# Mutating a nanobody against a DUF5666 protein

An arginine on a β-strand, with an acidic neighbor and a patch of hydrophobic side chains nearby, marked this site on a DUF5666 domain-containing protein from Pigmentiphaga litoralis. All structures and outcomes here were computed, not measured, with each effect judged by comparing modelled interfaces.

Target sequence: MTALSLAVLCSLAVAHGDWPAQHGGIMNEGGETSFELIQKGKATTVCLSDHGKPIATRGATGTLQVTRAGKETRHDIKAVANGNCLAASGAVMALRAGDTALARVEQADGSVVIGRFAVR

Starting nanobody: QVQLVESGGGSVQAGGSLRLSCAASGTISDIVLFGWFRQAPGKEREGVAALFTDDGKTYYADSVKGRFTVSLDNAKNTVYLQMNSLKPEDTALYYCAALNKFIPGSATLNDKDYWGQGTQVTVSA

Modelled complex:
Amino acid sequence: MTALSLAVLCSLAVAHGDWPAQHGGIMNEGGETSFELIQKGKATTVCLSDHGKPIATRGATGTLQVTRAGKETRHDIKAVANGNCLAASGAVMALRAGDTALARVEQADGSVVIGRFAVR
Amino acid sequence: QVQLVESGGGSVQAGGSLRLSCAASGTISDIVLFGWFRQAPGKEREGVAALFTDDGKTYYADSVKGRFTVSLDNAKNTVYLQMNSLKPEDTALYYCAALNKFIPGSATLNDKDYWGQGTQVTVSA
Repeated sequence: MTALSLAVLCSLAVAHGDWPAQHGGIMNEGGETSFELIQKGKATTVCLSDHGKPIATRGATGTLQVTRAGKETRHDIKAVANGNCLAASGAVMALRAGDTALARVEQADGSVVIGRFAVR
Repeated sequence: QVQLVESGGGSVQAGGSLRLSCAASGTISDIVLFGWFRQAPGKEREGVAALFTDDGKTYYADSVKGRFTVSLDNAKNTVYLQMNSLKPEDTALYYCAALNKFIPGSATLNDKDYWGQGTQVTVSA
């Protein structure tokens, strides 16, 4: 009977820690799903992983809300063909220290997950 | 620090209606996603309904679609679950939660969320 093991149910040591950026982006704070926010050129992308493993985003949609000095802007994001990322459809301001962002992702299976970012 | 207090549970005959309330207090500006969960005796807790506070978009487990409606009153910082056409299988302890993830019909494993104490709903045949 293994389902009652704290190690199995509470993969807490791994699930509680932030995972390192894999593309030089900004990692979300907290949560079991890791979000990496990447801005390169004019493109802004959010990539999802679980304990270092990519989470497929085929068919996913969502929003990225960016806040600077209390002012919010909202951007639609859509899955990049294959892989674990969603891309913003338009330009997103370059984030800087003091900004926050909120990614919300709706997967094709109906699940919803949120990543919160605080830019340092 | 968010506190969530449910109310509105009770006993009702099959086919009846109940409205659950979840009053939120504390640092409520941090709440982005509200959810309702239920747990019947001997069953896993399951996600029933969820609502985003910014645009009001809602999500429902298939077992309750068309019968349950989640809504938010921003002035009162209270989320509601209107339950219509109740069935005996809806009998459960119902919890309100402030969430980072919602999977309709499934348990949430992330304990960083804030949870209420629950309110009992009993539906007799």

Numbering runs sequentially along each chain rather than following an antibody scheme. The nanobody's CDR2 loop faced the target's Arg104 and Glu106, while CDR3 formed backbone hydrogen bonds with the target's Val112 and Ile114. Each variant was built on and compared with the best design so far, called the reference.

## D54L+P104L

The binder's Asp54, in CDR2, formed salt bridges with target Arg74 and Arg104, and its Pro104, in CDR3, grazed target Gly110 and Ser111. With both changed to leucine, predicted binding was greatly impaired. No reliable pose emerged. Losing the charge or the proline's rigidity could have been responsible.

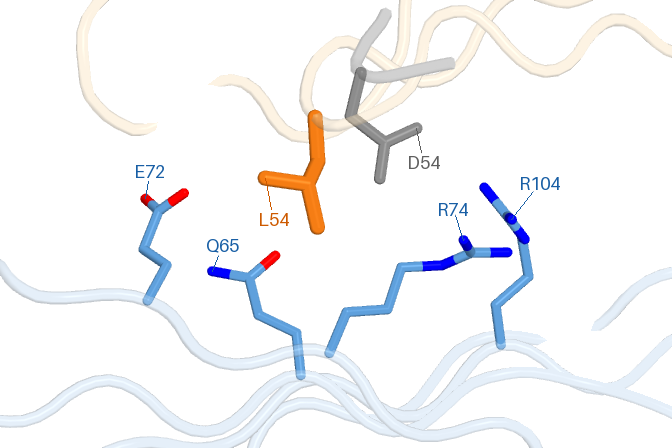
D54L near target Arg74 and Arg104, with the old side chain gray, the new one orange and target residues blue. These views use one predicted model apiece and draw its polar contacts as dashes; the text counts only contacts that most of the models share.

## P104E+N110H

Here the binder's Pro104 became glutamate, and Asn110, which rested against target Glu32 from CDR3, became histidine. The variant was predicted to bind far more loosely than the reference. It could not be placed with confidence, so contacts offered no explanation.

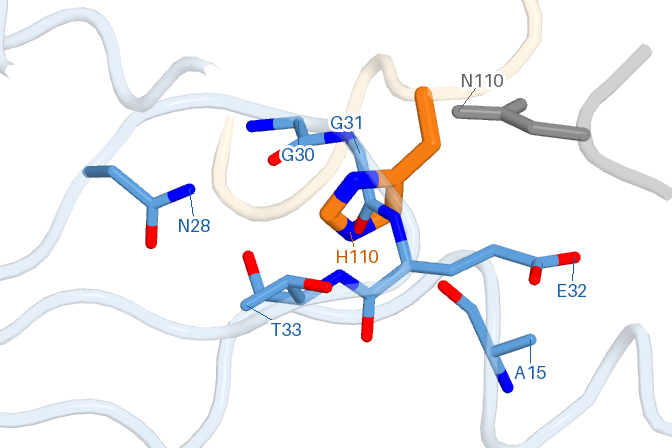
N110H overlaid on the reference pose, near target Gly31, Glu32 and Thr33.

## F52L+L109I

The binder's Phe52, in CDR2, lay against target Arg104, Val112 and Ile114, while Leu109, in CDR3, skimmed target Glu32. Together the mutations destabilized the modelled complex. Leu52 reached only the arginine, Ile109 remained marginal, and Asn110 gained contact with target Gly31. Lost hydrophobic packing may have mattered, though neither mutation was tested alone.

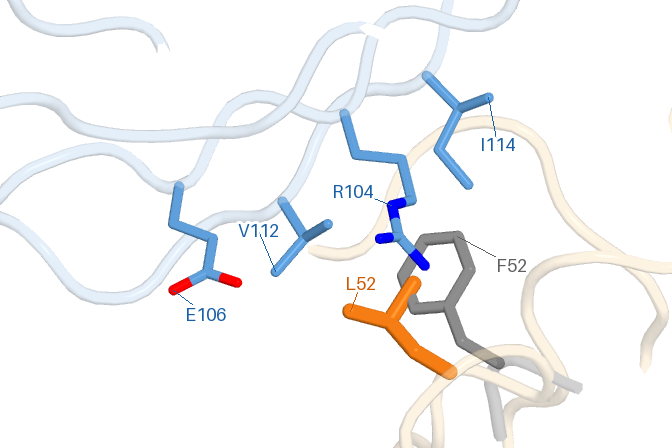
F52L beside target Arg104, Val112 and Ile114.

## I103G

Ile103, in the binder's CDR3, sat against target Ser111. Removing its side chain impaired predicted binding. The pose shifted: the backbones of binder Asn100, Gly103 and Pro104 hydrogen-bonded to target Arg116, and Lys101 paired with target Glu72. Meanwhile, binder Val32 left target Ile114, and Phe52 left target Val112. The isoleucine may have helped hold the loop in register.

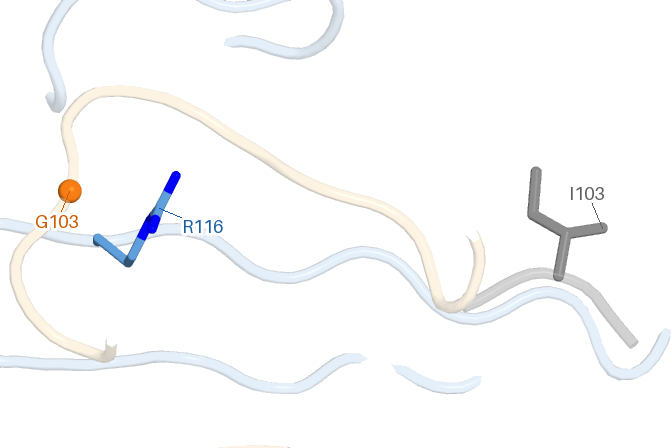
I103G near target Arg116, with the old binder overlaid on the new pose.

## V32L+K112Q

The binder's Val32, in CDR1, touched target Leu102 and Ile114, and its Lys112, in CDR3, brushed target Gly30 and Gly31. This variant was predicted to bind more tightly and became the reference.

Leu32 kept the same partners, while Gln112 made no lasting contact. Binder Asn100 gained packing against target Gly31 but lost its hydrogen bond to target Arg116, and Asp54 lost its bridge to target Arg74. The larger leucine perhaps filled the hydrophobic patch better, but the credit belonged to the pair.

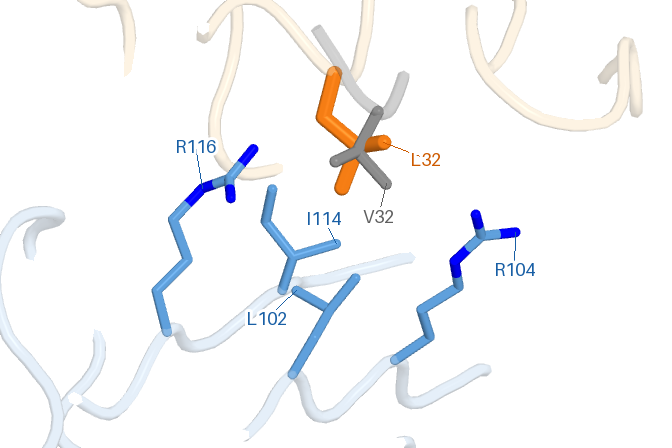
V32L among target Leu102, Ile114 and Arg116.

## D111E

Asp111, in the binder's CDR3, made only glancing contact with target Gly31. Lengthening it to glutamate strongly destabilized the modelled complex. Glu111 found no steady partner, although binder Leu33 met target Ile114 and Asp54 regained target Arg74. These contacts did not explain so large a loss.

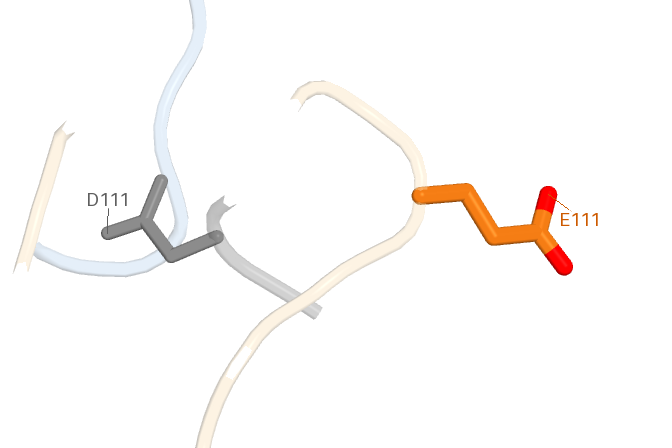
D111E with the old binder overlaid on the new pose and no target residue close enough to draw.

## F52W

The binder's Phe52, still against target Arg104, Val112 and Ile114, was enlarged to tryptophan. What followed was a large drop in predicted binding. No dependable pose was found, possibly because the bigger ring could not fit against the strands.

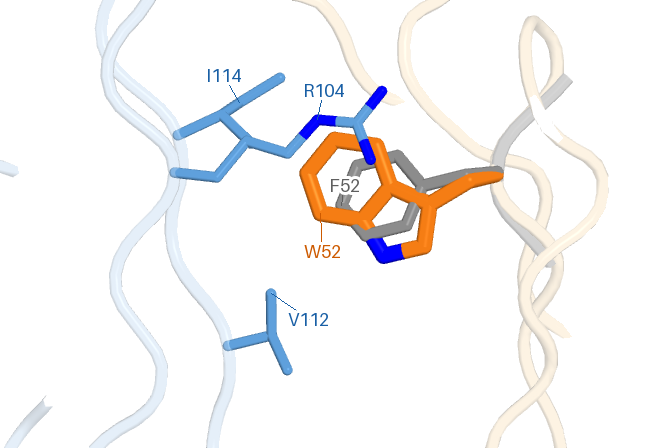
F52W overlaid on the reference pose, beside target Arg104, Val112 and Ile114.

## F102T

The binder's Phe102, in CDR3, shared a backbone hydrogen bond with target Val112. The threonine variant was a looser binder in the prediction. It adopted a different pose, in which Thr102 had no persistent target contact. Threonine can make the same backbone bond, so the ring may have served to shape the loop.

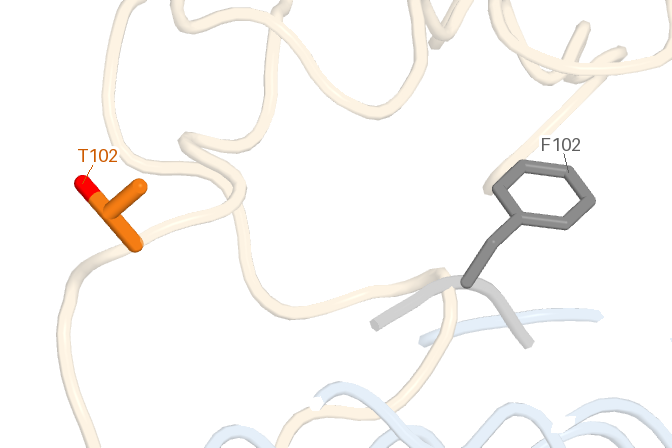
F102T with the old binder overlaid on the new pose and no target residue within drawing range.

## I103R+D111E

These mutations replaced the binder's Ile103, against target Ser111, and Asp111, at the edge of target Gly31. They made the modelled complex less stable. In an altered pose, the backbone of Arg103 hydrogen-bonded to target Arg116, and Glu111 had no stable partner. This echoed I103G, although D111E clouded the comparison.

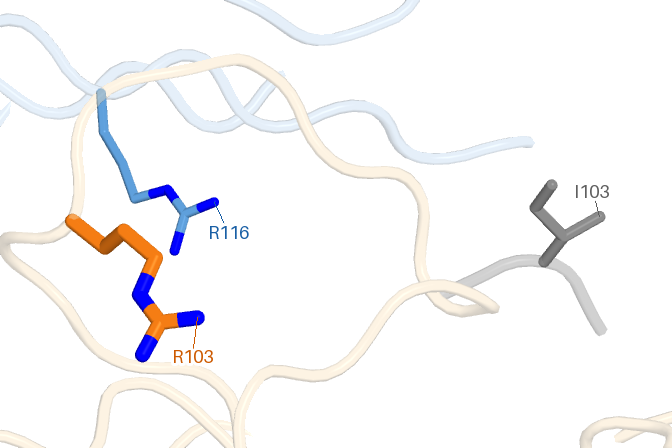
I103R near target Arg116, with the old binder overlaid on the new pose.

## D54V+D111E

The binder's Asp54, bridged to target Arg104, became valine, and Asp111, beside target Gly31, again became glutamate. Predicted binding suffered. Val54 traded the salt bridge for packing against target Leu102, Phe52 slipped off target Val112, and Glu111 approached the like-charged target Glu32. Repulsion may have contributed. However, D111E alone had cost more, so the valine could not be assumed harmful.

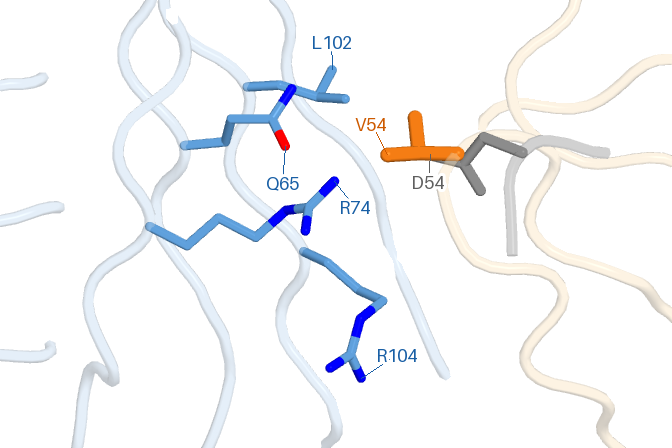
D54V near target Arg74, Leu102 and Arg104.

## F52G

This mutation removed the binder's Phe52 ring from target Arg104, Val112 and Ile114. The result was a tighter predicted binder, which became the reference.

Gly52 hardly reached the arginine, but other binder residues made new contacts: Leu33 with target Ile114, Asp54 with target Leu102, and Asn110 with target Glu32. Some contacts lapsed, including that of Leu32 with target Leu102. Emptying the position plausibly let its neighbors settle against the strands. Leucine may have surrendered the ring's packing without freeing enough room, while tryptophan added bulk.

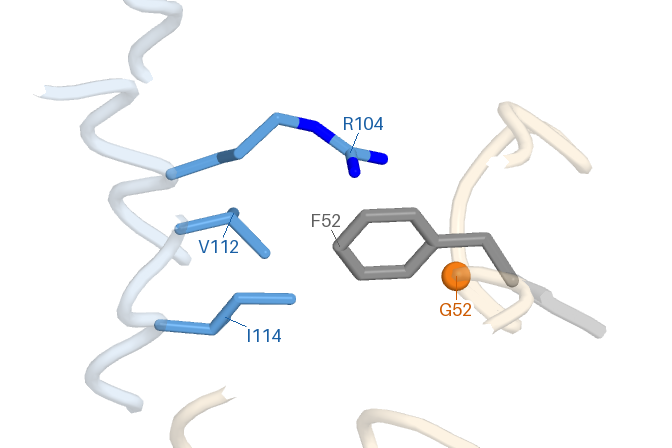
F52G beside target Arg104, Val112 and Ile114.

## L32V+Q112N

In this reference, binder Leu32 lay against target Ile114 and Arg116, and Gln112 touched target Gly31 and hydrogen-bonded to its backbone. Shortening both destabilized the modelled complex. Val32 retained its partners, but Asn112 lost the hydrogen bond and only grazed the glycine. Insufficient reach at position 112 was a plausible cause, though it was not isolated.

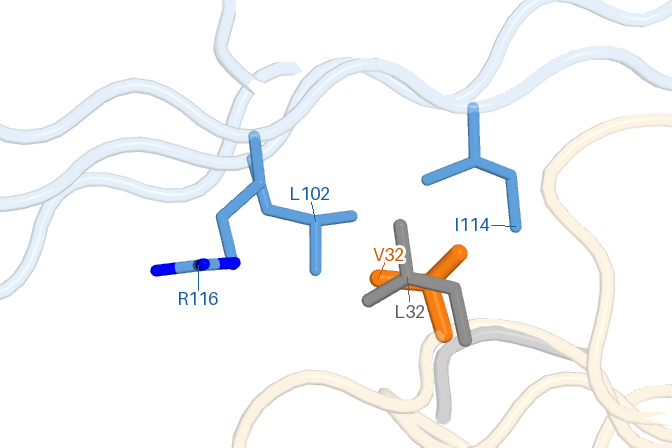
L32V among target Leu102, Ile114 and Arg116.

## Y59R+P104A

The binder's Tyr59, in CDR2, hydrogen-bonded to target Arg104 and Glu106 and leaned on Glu106 and Val112. Its Pro104 rested on target Gly110. Replacing both severely impaired predicted binding, leaving no trustworthy pose. An arginine at position 59 might have been repelled by target Arg104, and alanine might have loosened CDR3.

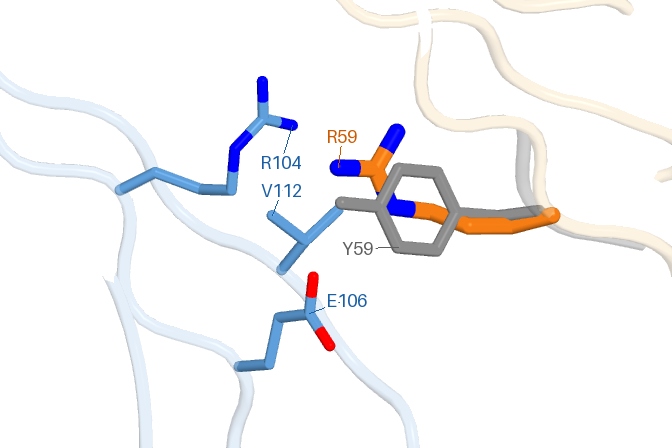
Y59R overlaid on the reference pose, near target Arg104, Glu106 and Val112.

## K57D

Lys57, in the binder's CDR2, lay along target Glu106 and formed a salt bridge with it. Reversing the charge gave a looser predicted binder. Asp57 paired with target Arg104 instead. That arginine already had binder Asp54 and Asp55 as partners, so another acid probably added little while leaving the glutamate without its countercharge.

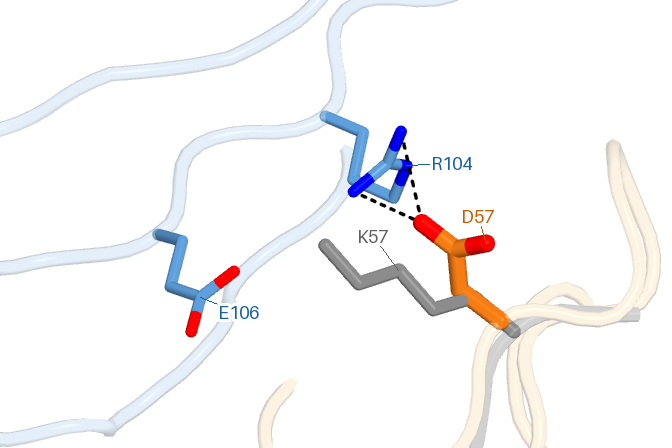
K57D near target Arg104 and Glu106.

## Y59R+F102I

Binder Tyr59, spanning target Arg104, Glu106 and Val112, again became arginine, and Phe102, backbone-bonded to target Val112, became isoleucine. The modelled complex was greatly destabilized. No pose was credible enough to interpret. Both Y59R variants had fared badly, but each also altered CDR3, so the tyrosine's importance remained an inference.

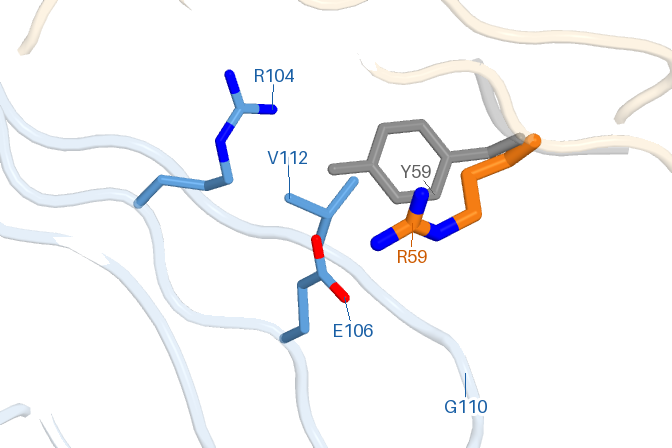
Y59R overlaid on the reference pose, with target Arg104, Glu106, Gly110 and Val112.

## The resulting design

The best design carried V32L+F52G+K112Q. It was predicted to bind far better than the starting nanobody, although its interface was modelled with only moderate confidence.

Final sequence: QVQLVESGGGSVQAGGSLRLSCAASGTISDILLFGWFRQAPGKEREGVAALGTDDGKTYYADSVKGRFTVSLDNAKNTVYLQMNSLKPEDTALYYCAALNKFIPGSATLNDQDYWGQGTQVTVSA

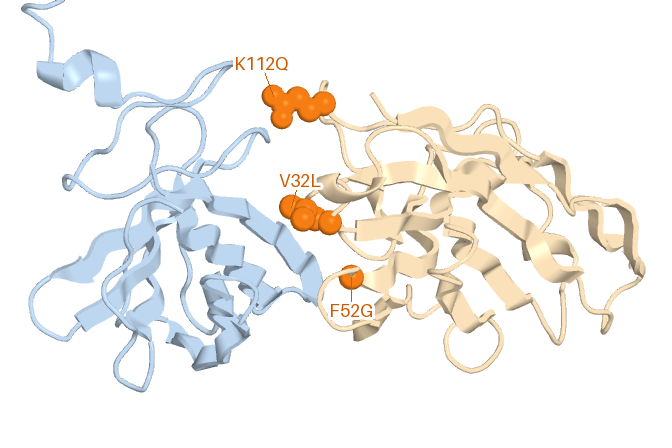
The final complex, with the target pale blue, the binder pale orange and the changed side chains as orange spheres.

## What this target wants from a binder

The predictions favored matching charges across the strands: binder Asp54 and Asp55 for target Arg104, Lys57 for target Glu106, and Tyr59 hydrogen-bonding to both. Binder Asp30 supplied an acid for target Arg116. The hydrophobic patch around target Val112 and Ile114 suited leucines at binder positions 32 and 33, with glycine at 52 apparently making room.

In CDR3, the models favored backbone pairing from Asn100 and Phe102 to target Ile114 and Val112, with hydrophobic Ile103 and rigid Pro104 alongside. Glutamine at binder position 112 was long enough to reach the backbone of target Gly31.

On the binder, the predictions argued against tryptophan at 52, aspartate at 57, threonine at 102, glycine at 103 and glutamate at 111. Replacing Tyr59 or Pro104 also looked risky, though that evidence came only from paired mutations.